Side-chain swaps in a nanobody against the FDX-ACB domain of phenylalanine–tRNA ligase

The target is the FDX-ACB domain of the phenylalanine–tRNA ligase beta subunit from Chlorobium chlorochromatii: SRFPVVERDISFIIPEGVSAQSLVELVQSSNPLIKTVTVFDRFERNHESGKECSIALSLTIADAKATLQDEKINDILATISRNAESKLGAVIR

The starting binder is a nanobody (VHH): QLQLVESGGGLVQAGGSMRLSCAASRNFSIVYGGWHRQAPGKQRELVAKIIDGEADYADSVKGRFTISRDNTKNTVYLQMNSLKVEDTAVYYCAAILRGSFEQYWGQGTQVTVSS

Here is the predicted structure of the unmutated complex.
């Protein structure tokens, strides 16, 4: 395809016990225009009573037939956000 | 400063019941709610979690404990029935809220089950 690939980085706060693999699978399945999903950062921070876990993902989004418009990209990201919340309890930072 | 405030702990006889509450100090929707516990000399363990109305439990408490969430009150609850001495622990609530950038934890509340 001659149409540009769009890259987006998104970071999630995740509940303890949510695996990076489950998050990647959920994001990858959120829209067929999402071509790759890669974990590039993962960390854990200790607080007084427990811990905070977060994962950063790099996405590539592409349409073989058209240049992606901002509105479409935003719709895809909104779907990712809703799916992450409802399925995994994960919230975008 | 957003805080989770736990209440409802204390002393109870084995076989009894107790309800724990965990209220967020600000009006944010709870996306994830969880209860953990730590008994003396043991590692902290997840007891129950709730995501979008779906609850999940540790095997040791299934059928006895119920987690619930009320987003009109920004509160997560843990109803504990048929309590056993083994349930004695400090209980901590955890939450992830829509629009916040952290996972929040309560200060812990002691639950003591006497025989």
């Amino acid at each position: 395809s001659r149409f540009p690939v769009v890259e987006r980085d998104i970071s999630f706060i995740i509940p303890e016990g949510v695996s990076a693999q489950s998050l990647v699978e959920l994001v990858q399945s959120s829209n067929p225009l999402i071509k790759t999903v890669t974990v590039f950062d993962r960390f854990e921070r200790n607080h007084e009573s427990g811990k905070e876990c977060s994962i950063a993902l790099s996405l590539t989004i592409a349409d073989a037939k058209a240049t992606l418009q901002d509105e479409k990209i935003n719709d895809i990201l909104a779907t990712i956000s809703r799916n992450a919340e409802s399925k995994l309890g994960a919230v975008i930072r | 400063q957003l805080q989770l405030v736990e209440s409802g702990g204390g002393l109870v006889q084995a076989g009894g019941s107790m309800r724990l509450s965990c209220a967020a100090s600000r009006n944010f929707s709870i996306v994830y709610g969880g209860w953990h516990r730590q008994a003396p000399g043991k590692q902290r363990e997840l007891v129950a979690k709730i995501i979008d109305g779906e609850a999940d439990y540790a095997d040791s408490v299934k059928g006895r404990f119920t987690i619930s969430r009320d987003n009109t009150k920004n509160t997560v609850y843990l109803q504990m029935n048929s309590l056993k001495v083994e349930d004695t622990a400090v209980y901590y609530c955890a939450a992830i809220l829509r629009g916040s950038f952290e996972q929040y934890w309560g200060q812990g509340t002691q639950v003591t089950v006497s025989s």

The site includes the target's Ile13 to Glu16, a strand-and-loop stretch from His47 to Glu52, and a helix end (Glu85 to Leu88) leading into a loop (Gly89 to Arg93). Numbering is sequential along each chain and follows no antibody scheme. All structures and binding outcomes here are computed, and none has been checked by experiment. Each trial makes one swap in the parent, the best binder so far.

1. Gln103Glu changes a CDR3 glutamine that rests against the target's Glu52. Is it correct to say that the variant is predicted to outperform the parent? Result: No, it is predicted to underperform by far. No reliable bound pose emerges, probably because the new carboxylate and Glu52 repel each other.

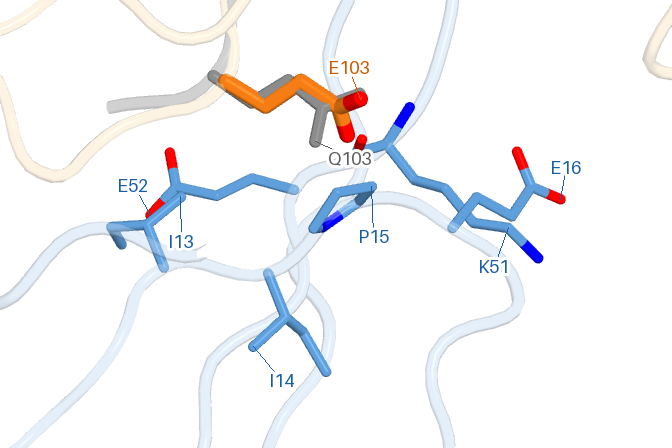
Gln103Glu laid onto the parent's pose, with the old side chain gray, the new one orange, and target residues Ile13 to Glu16, Lys51 and Glu52 blue. Here and below, any dashes link polar atoms that lie close in one sampled model; some don't hold up in repeat predictions, and the text doesn't count them.

2. Leu97Phe puts a ring on a CDR3 position that only grazes the target's Val91. Does it cost any predicted binding? Result: No, binding holds about level, and the parent stays. Phenylalanine also just grazes Val91, so it appears to add little here.

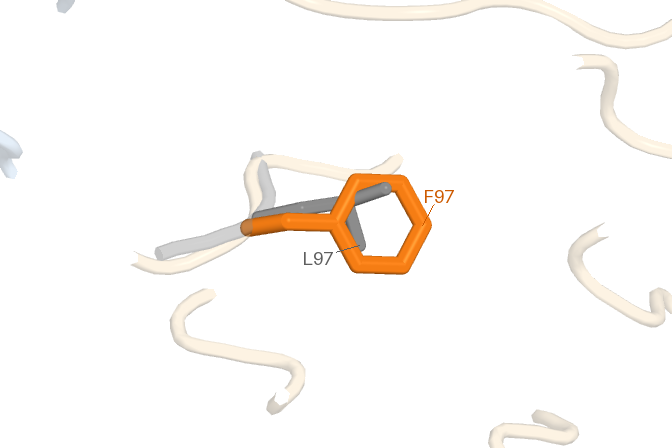
Leu97Phe, with no target residue close enough to draw.

3. Ile51Arg replaces a CDR2 side chain lying against the target's Leu88 and Gly89. Tighter or looser predicted binding? Result: Far looser. The binder has no dependable placement, which suggests that a long, charged side chain suits this nonpolar helix end poorly.

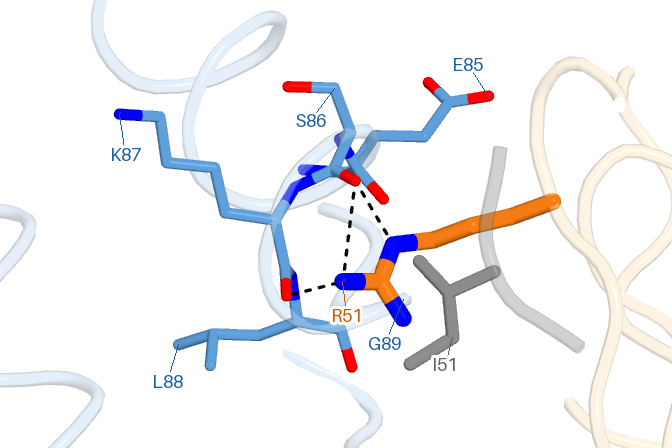
Ile51Arg beside target residues Glu85 to Gly89.

4. Ser100Leu replaces a small polar CDR3 residue that brushes the target's Val91. How is the computed favorability of binding affected? Result: It goes up, and the variant becomes the parent. Leu100 still only brushes Val91, but the binder's Phe101 gains contact with the target's Ile92 and loses its backbone hydrogen bond to Arg93. The benefit may come from a shift in how the loop sits.

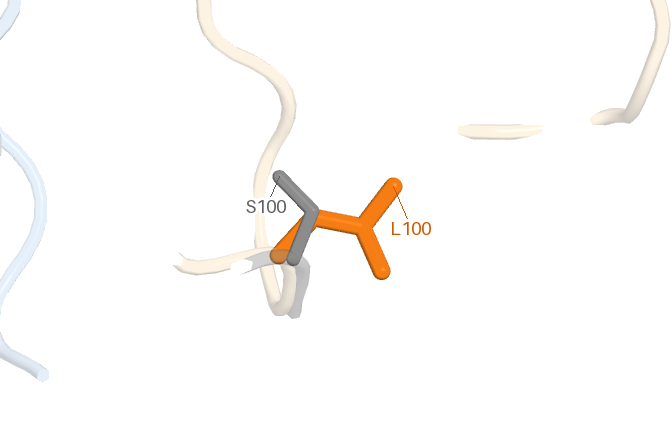
Ser100Leu, with no target residue near enough to show.

5. Val31Phe enlarges a CDR1 residue nestled against the target's Glu85, Gly89 and Val91. Is the variant expected to bind less or more avidly than the parent? Result: Far less avidly. No convincing complex is found, likely because the space that fits valine cannot take a ring.

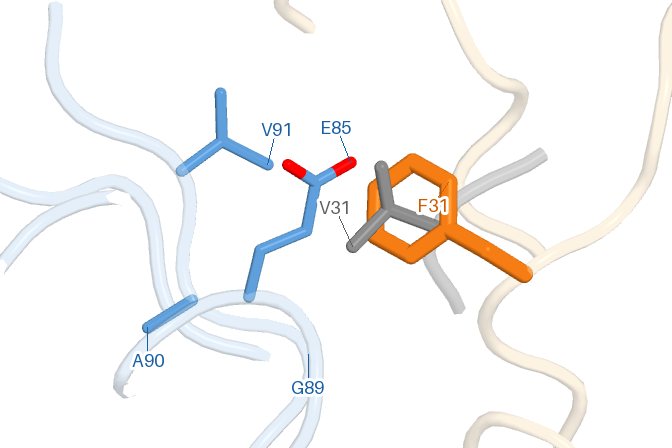
Val31Phe with target residues Glu85, Gly89, Ala90 and Val91.

6. Asp52Tyr changes a CDR2 aspartate that touches Ser86 on the target's helix. Does the variant outperform the parent in predicted binding? Result: No, it falls far short. Its pose is uncertain, and tyrosine may be too bulky beside the helix, although the lost charge could also matter.

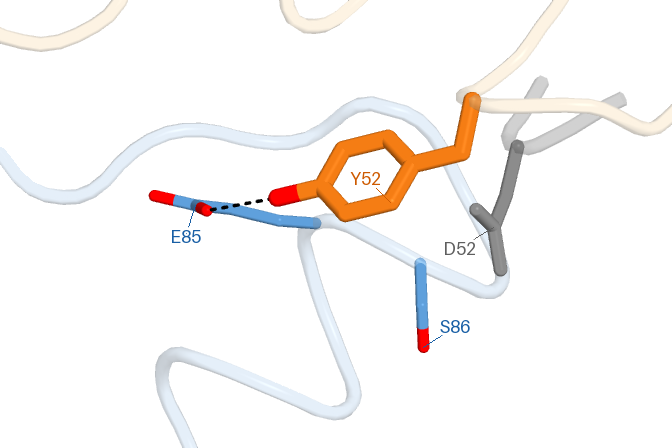
Asp52Tyr with target residues Glu85 and Ser86.

7. Gln103Glu is now made with Leu100 present, where Gln103 both touches the target's Glu52 and forms a backbone hydrogen bond to it. Does the swap cost anything in modelled binding? Result: Yes, a great deal is lost. Again the binder cannot be placed reliably, consistent with repulsion between the two acids.

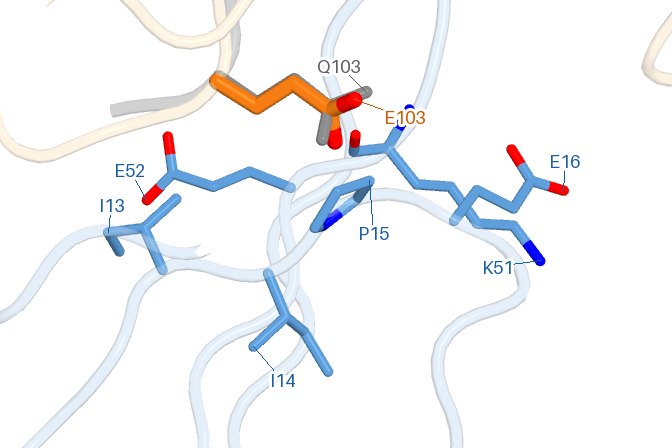
Gln103Glu laid onto the parent's pose, with target residues Ile13 to Glu16, Lys51 and Glu52.

8. Phe101Glu replaces a CDR3 ring lying across the target's Val91, Ile92 and Arg93. Is predicted binding tighter or looser? Result: Much looser. Glutamate keeps only a glancing contact with Arg93. Their opposite charges apparently cannot make up for the lost packing.

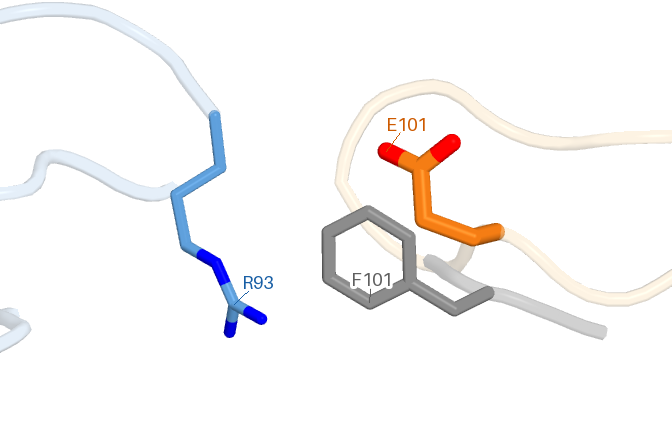
Phe101Glu, with the parent laid onto the new pose and the target's Arg93 drawn.

9. Gly99Leu adds a side chain where CDR3 skims the target's Val91. What happens to the computed favorability of binding? Result: It drops sharply. Leu99 finds no lasting target contact, and the binder's Arg98 stops packing against the target's Glu85. Glycine may permit a backbone shape that positions its neighbor.

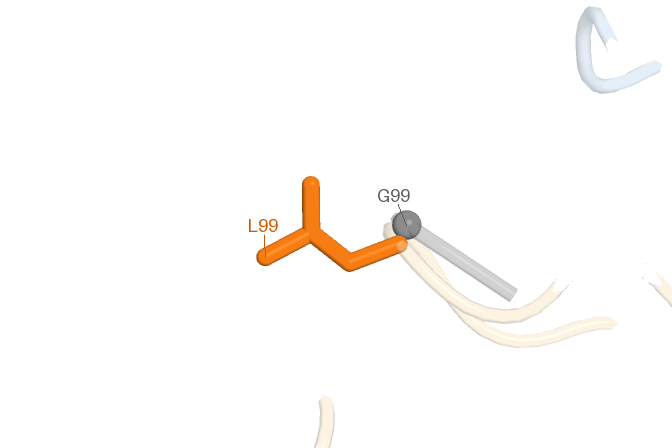
Gly99Leu, with no target residue within drawing range.

10. Arg98Tyr removes a CDR3 arginine that leans on the target's Glu85 and forms a salt bridge with it. Should we expect less or more avid binding? Result: Far less avid binding is predicted. The variant has no trustworthy pose, plausibly because neutral tyrosine cannot replace the charge pair.

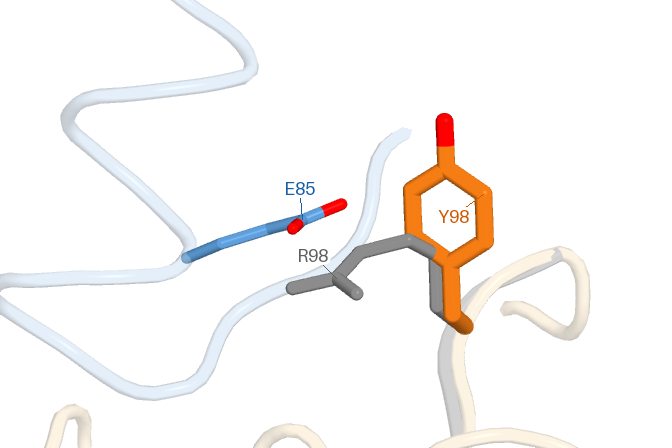
Arg98Tyr laid onto the parent's pose, with the target's Glu85.

11. Leu97Phe is made in the Leu100 parent, whose Leu97 scarcely reaches the target's Val91. Is it correct to say that this variant is predicted to outperform the parent? Result: Correct, and it becomes the parent. Phe97 also scarcely reaches Val91, so its own contacts do not explain the gain. Since the same swap is about neutral with Ser100, its effect may depend on Leu100, perhaps through loop shape.

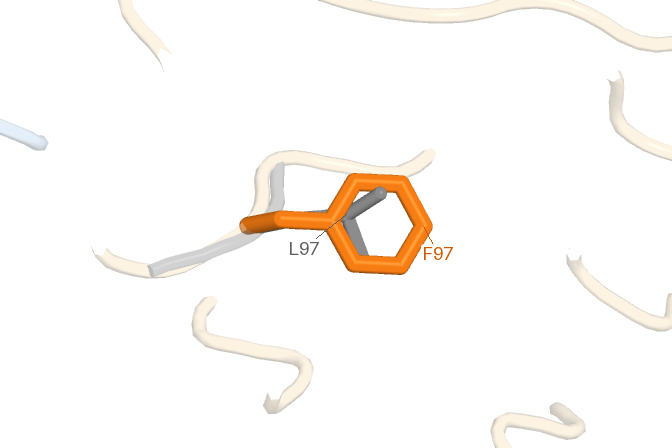
Leu97Phe, with no target residue close enough to appear.

12. Phe101Leu shrinks a binder side chain that now contacts the target's Ser11, Phe12, Ile13, Ser54, Ile92 and Arg93. Is there a cost in predicted binding? Result: Yes, a large one. Leucine retains only Arg93, which suggests that hydrophobicity is not enough without the ring's reach and flat face.

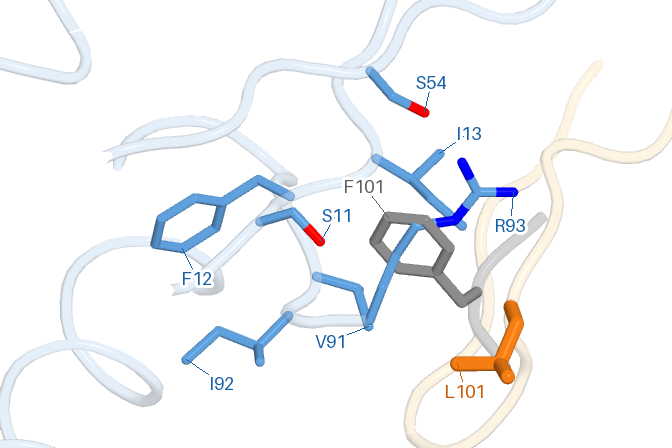
Phe101Leu with target residues Ser11 to Ile13, Ser54 and Val91 to Arg93.

13. Gln103Val replaces the binder glutamine that touches the target's Glu52 and makes a backbone hydrogen bond to it. Tighter or looser modelled binding? Result: Neither, really, and the parent stays. Valine keeps both interactions and also meets the target's Ile13. The amide thus seems dispensable, pointing to charge as the trouble with glutamate.

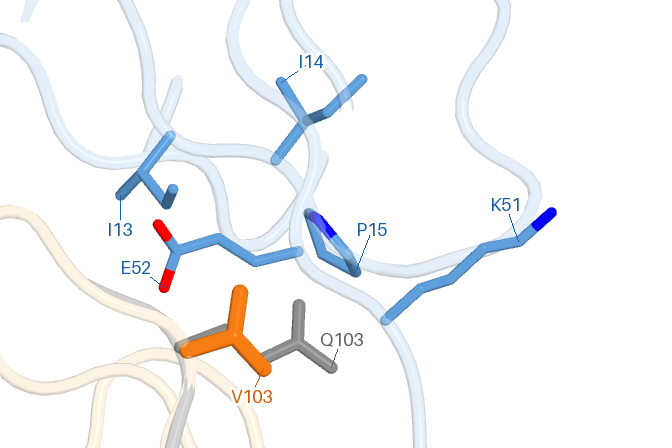
Gln103Val with target residues Ile13 to Pro15, Lys51 and Glu52.

14. Asp52Tyr is made with Phe97 and Leu100 present, the aspartate still touching the target's Ser86. How does the predicted favorability of binding respond? Result: It falls steeply. Once more there is no reliable pose, so the CDR3 swaps do not seem to offset a poor fit at the helix.

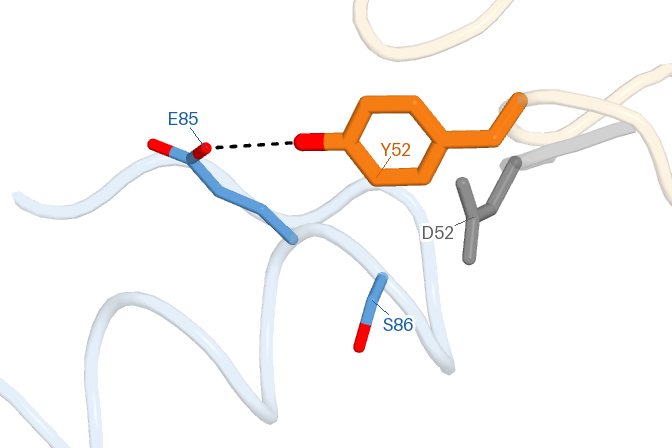
Asp52Tyr beside the target's Glu85 and Ser86.

15. Ile51Ser puts a small polar residue where the binder's isoleucine meets the target's Leu88 and Gly89. Is the variant predicted to bind less or more avidly? Result: Much less avidly. Serine instead hydrogen-bonds to the backbone of the target's Ser86. The binder's Gln103 gains contact with the target's Pro15 and hydrogen bonds to Glu16 and His47, while the binder's Arg98 loses its packing against Glu85. The new bonds apparently cannot replace nonpolar contact at the helix end.

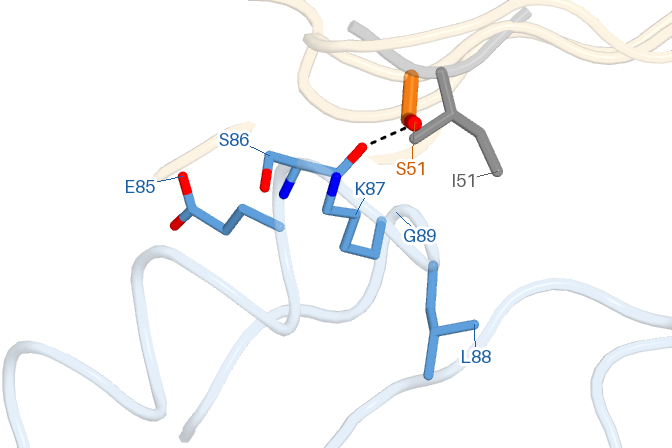
Ile51Ser with target residues Glu85 to Gly89.

16. Phe101Lys replaces the binder ring that spans the target's Ser11 to Ile13, Ser54, Ile92 and Arg93. Does the variant outperform the parent in computed binding? Result: No, it underperforms. Lysine keeps only Arg93, adding a backbone hydrogen bond to it. That bond may explain why the loss is milder than with leucine or glutamate.

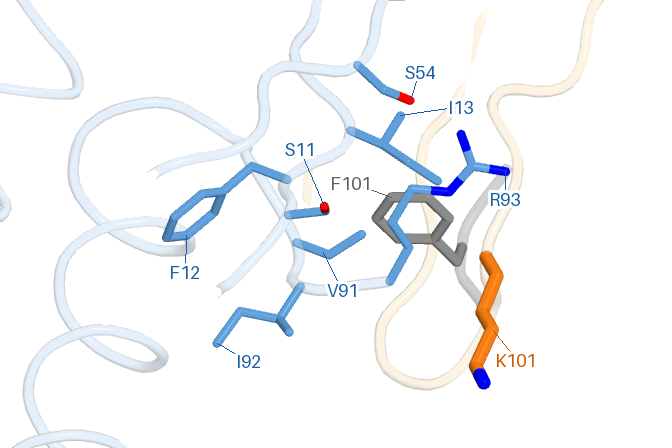
Phe101Lys with target residues Ser11 to Ile13, Ser54 and Val91 to Arg93.

17. Ile96Val trims one carbon from a CDR3 residue set against the target's Ile13, Ile14, Pro15 and Val91. Does this cost predicted binding? Result: Yes, binding weakens. Valine keeps only Pro15 and Val91, and the binder's Arg44 loses its hydrogen bond to the backbone of the target's Ser49. The binder's Ile51 newly reaches the target's Lys87, and Gln103 reaches the target's Pro15 and Glu16, but the lost hydrophobic packing probably outweighs these gains.

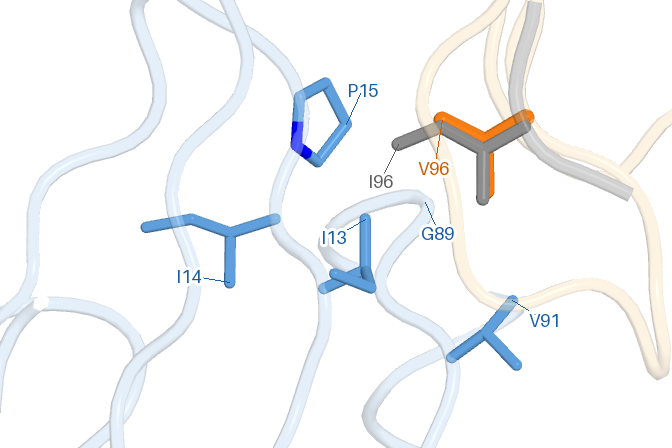
Ile96Val with target residues Ile13 to Pro15, Gly89 and Val91.

The best design carries Leu97Phe/Ser100Leu, has a confidently modelled interface, and is predicted to bind far better than the start: QLQLVESGGGLVQAGGSMRLSCAASRNFSIVYGGWHRQAPGKQRELVAKIIDGEADYADSVKGRFTISRDNTKNTVYLQMNSLKVEDTAVYYCAAIFRGLFEQYWGQGTQVTVSS

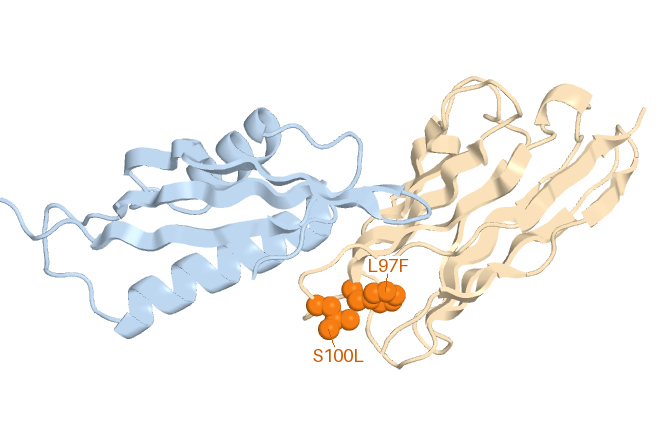
The final complex, with the target pale blue, the binder pale orange, and the binder's Phe97 and Leu100 as orange spheres.

Against this target, the predictions favor well-fitted nonpolar side chains on the binder: compact valine at 31, isoleucine at 51 and 96, and a phenylalanine ring at 101. They also favor Arg98 opposite the target's Glu85, with glycine at 99. Leu100, and Phe97 in its company, seem to help indirectly. The binder's framework Trp105 lies along the target's His47 and Ser49 to Lys51, though no trial tests it.

The predictions disfavor the bulky rings tried at binder positions 31, 52 and 98, arginine or serine at 51, a shorter side chain at 96, leucine at 99, and loss of the ring at 101. At 103 they accept neutral glutamine or valine, but not a glutamate facing the target's Glu52.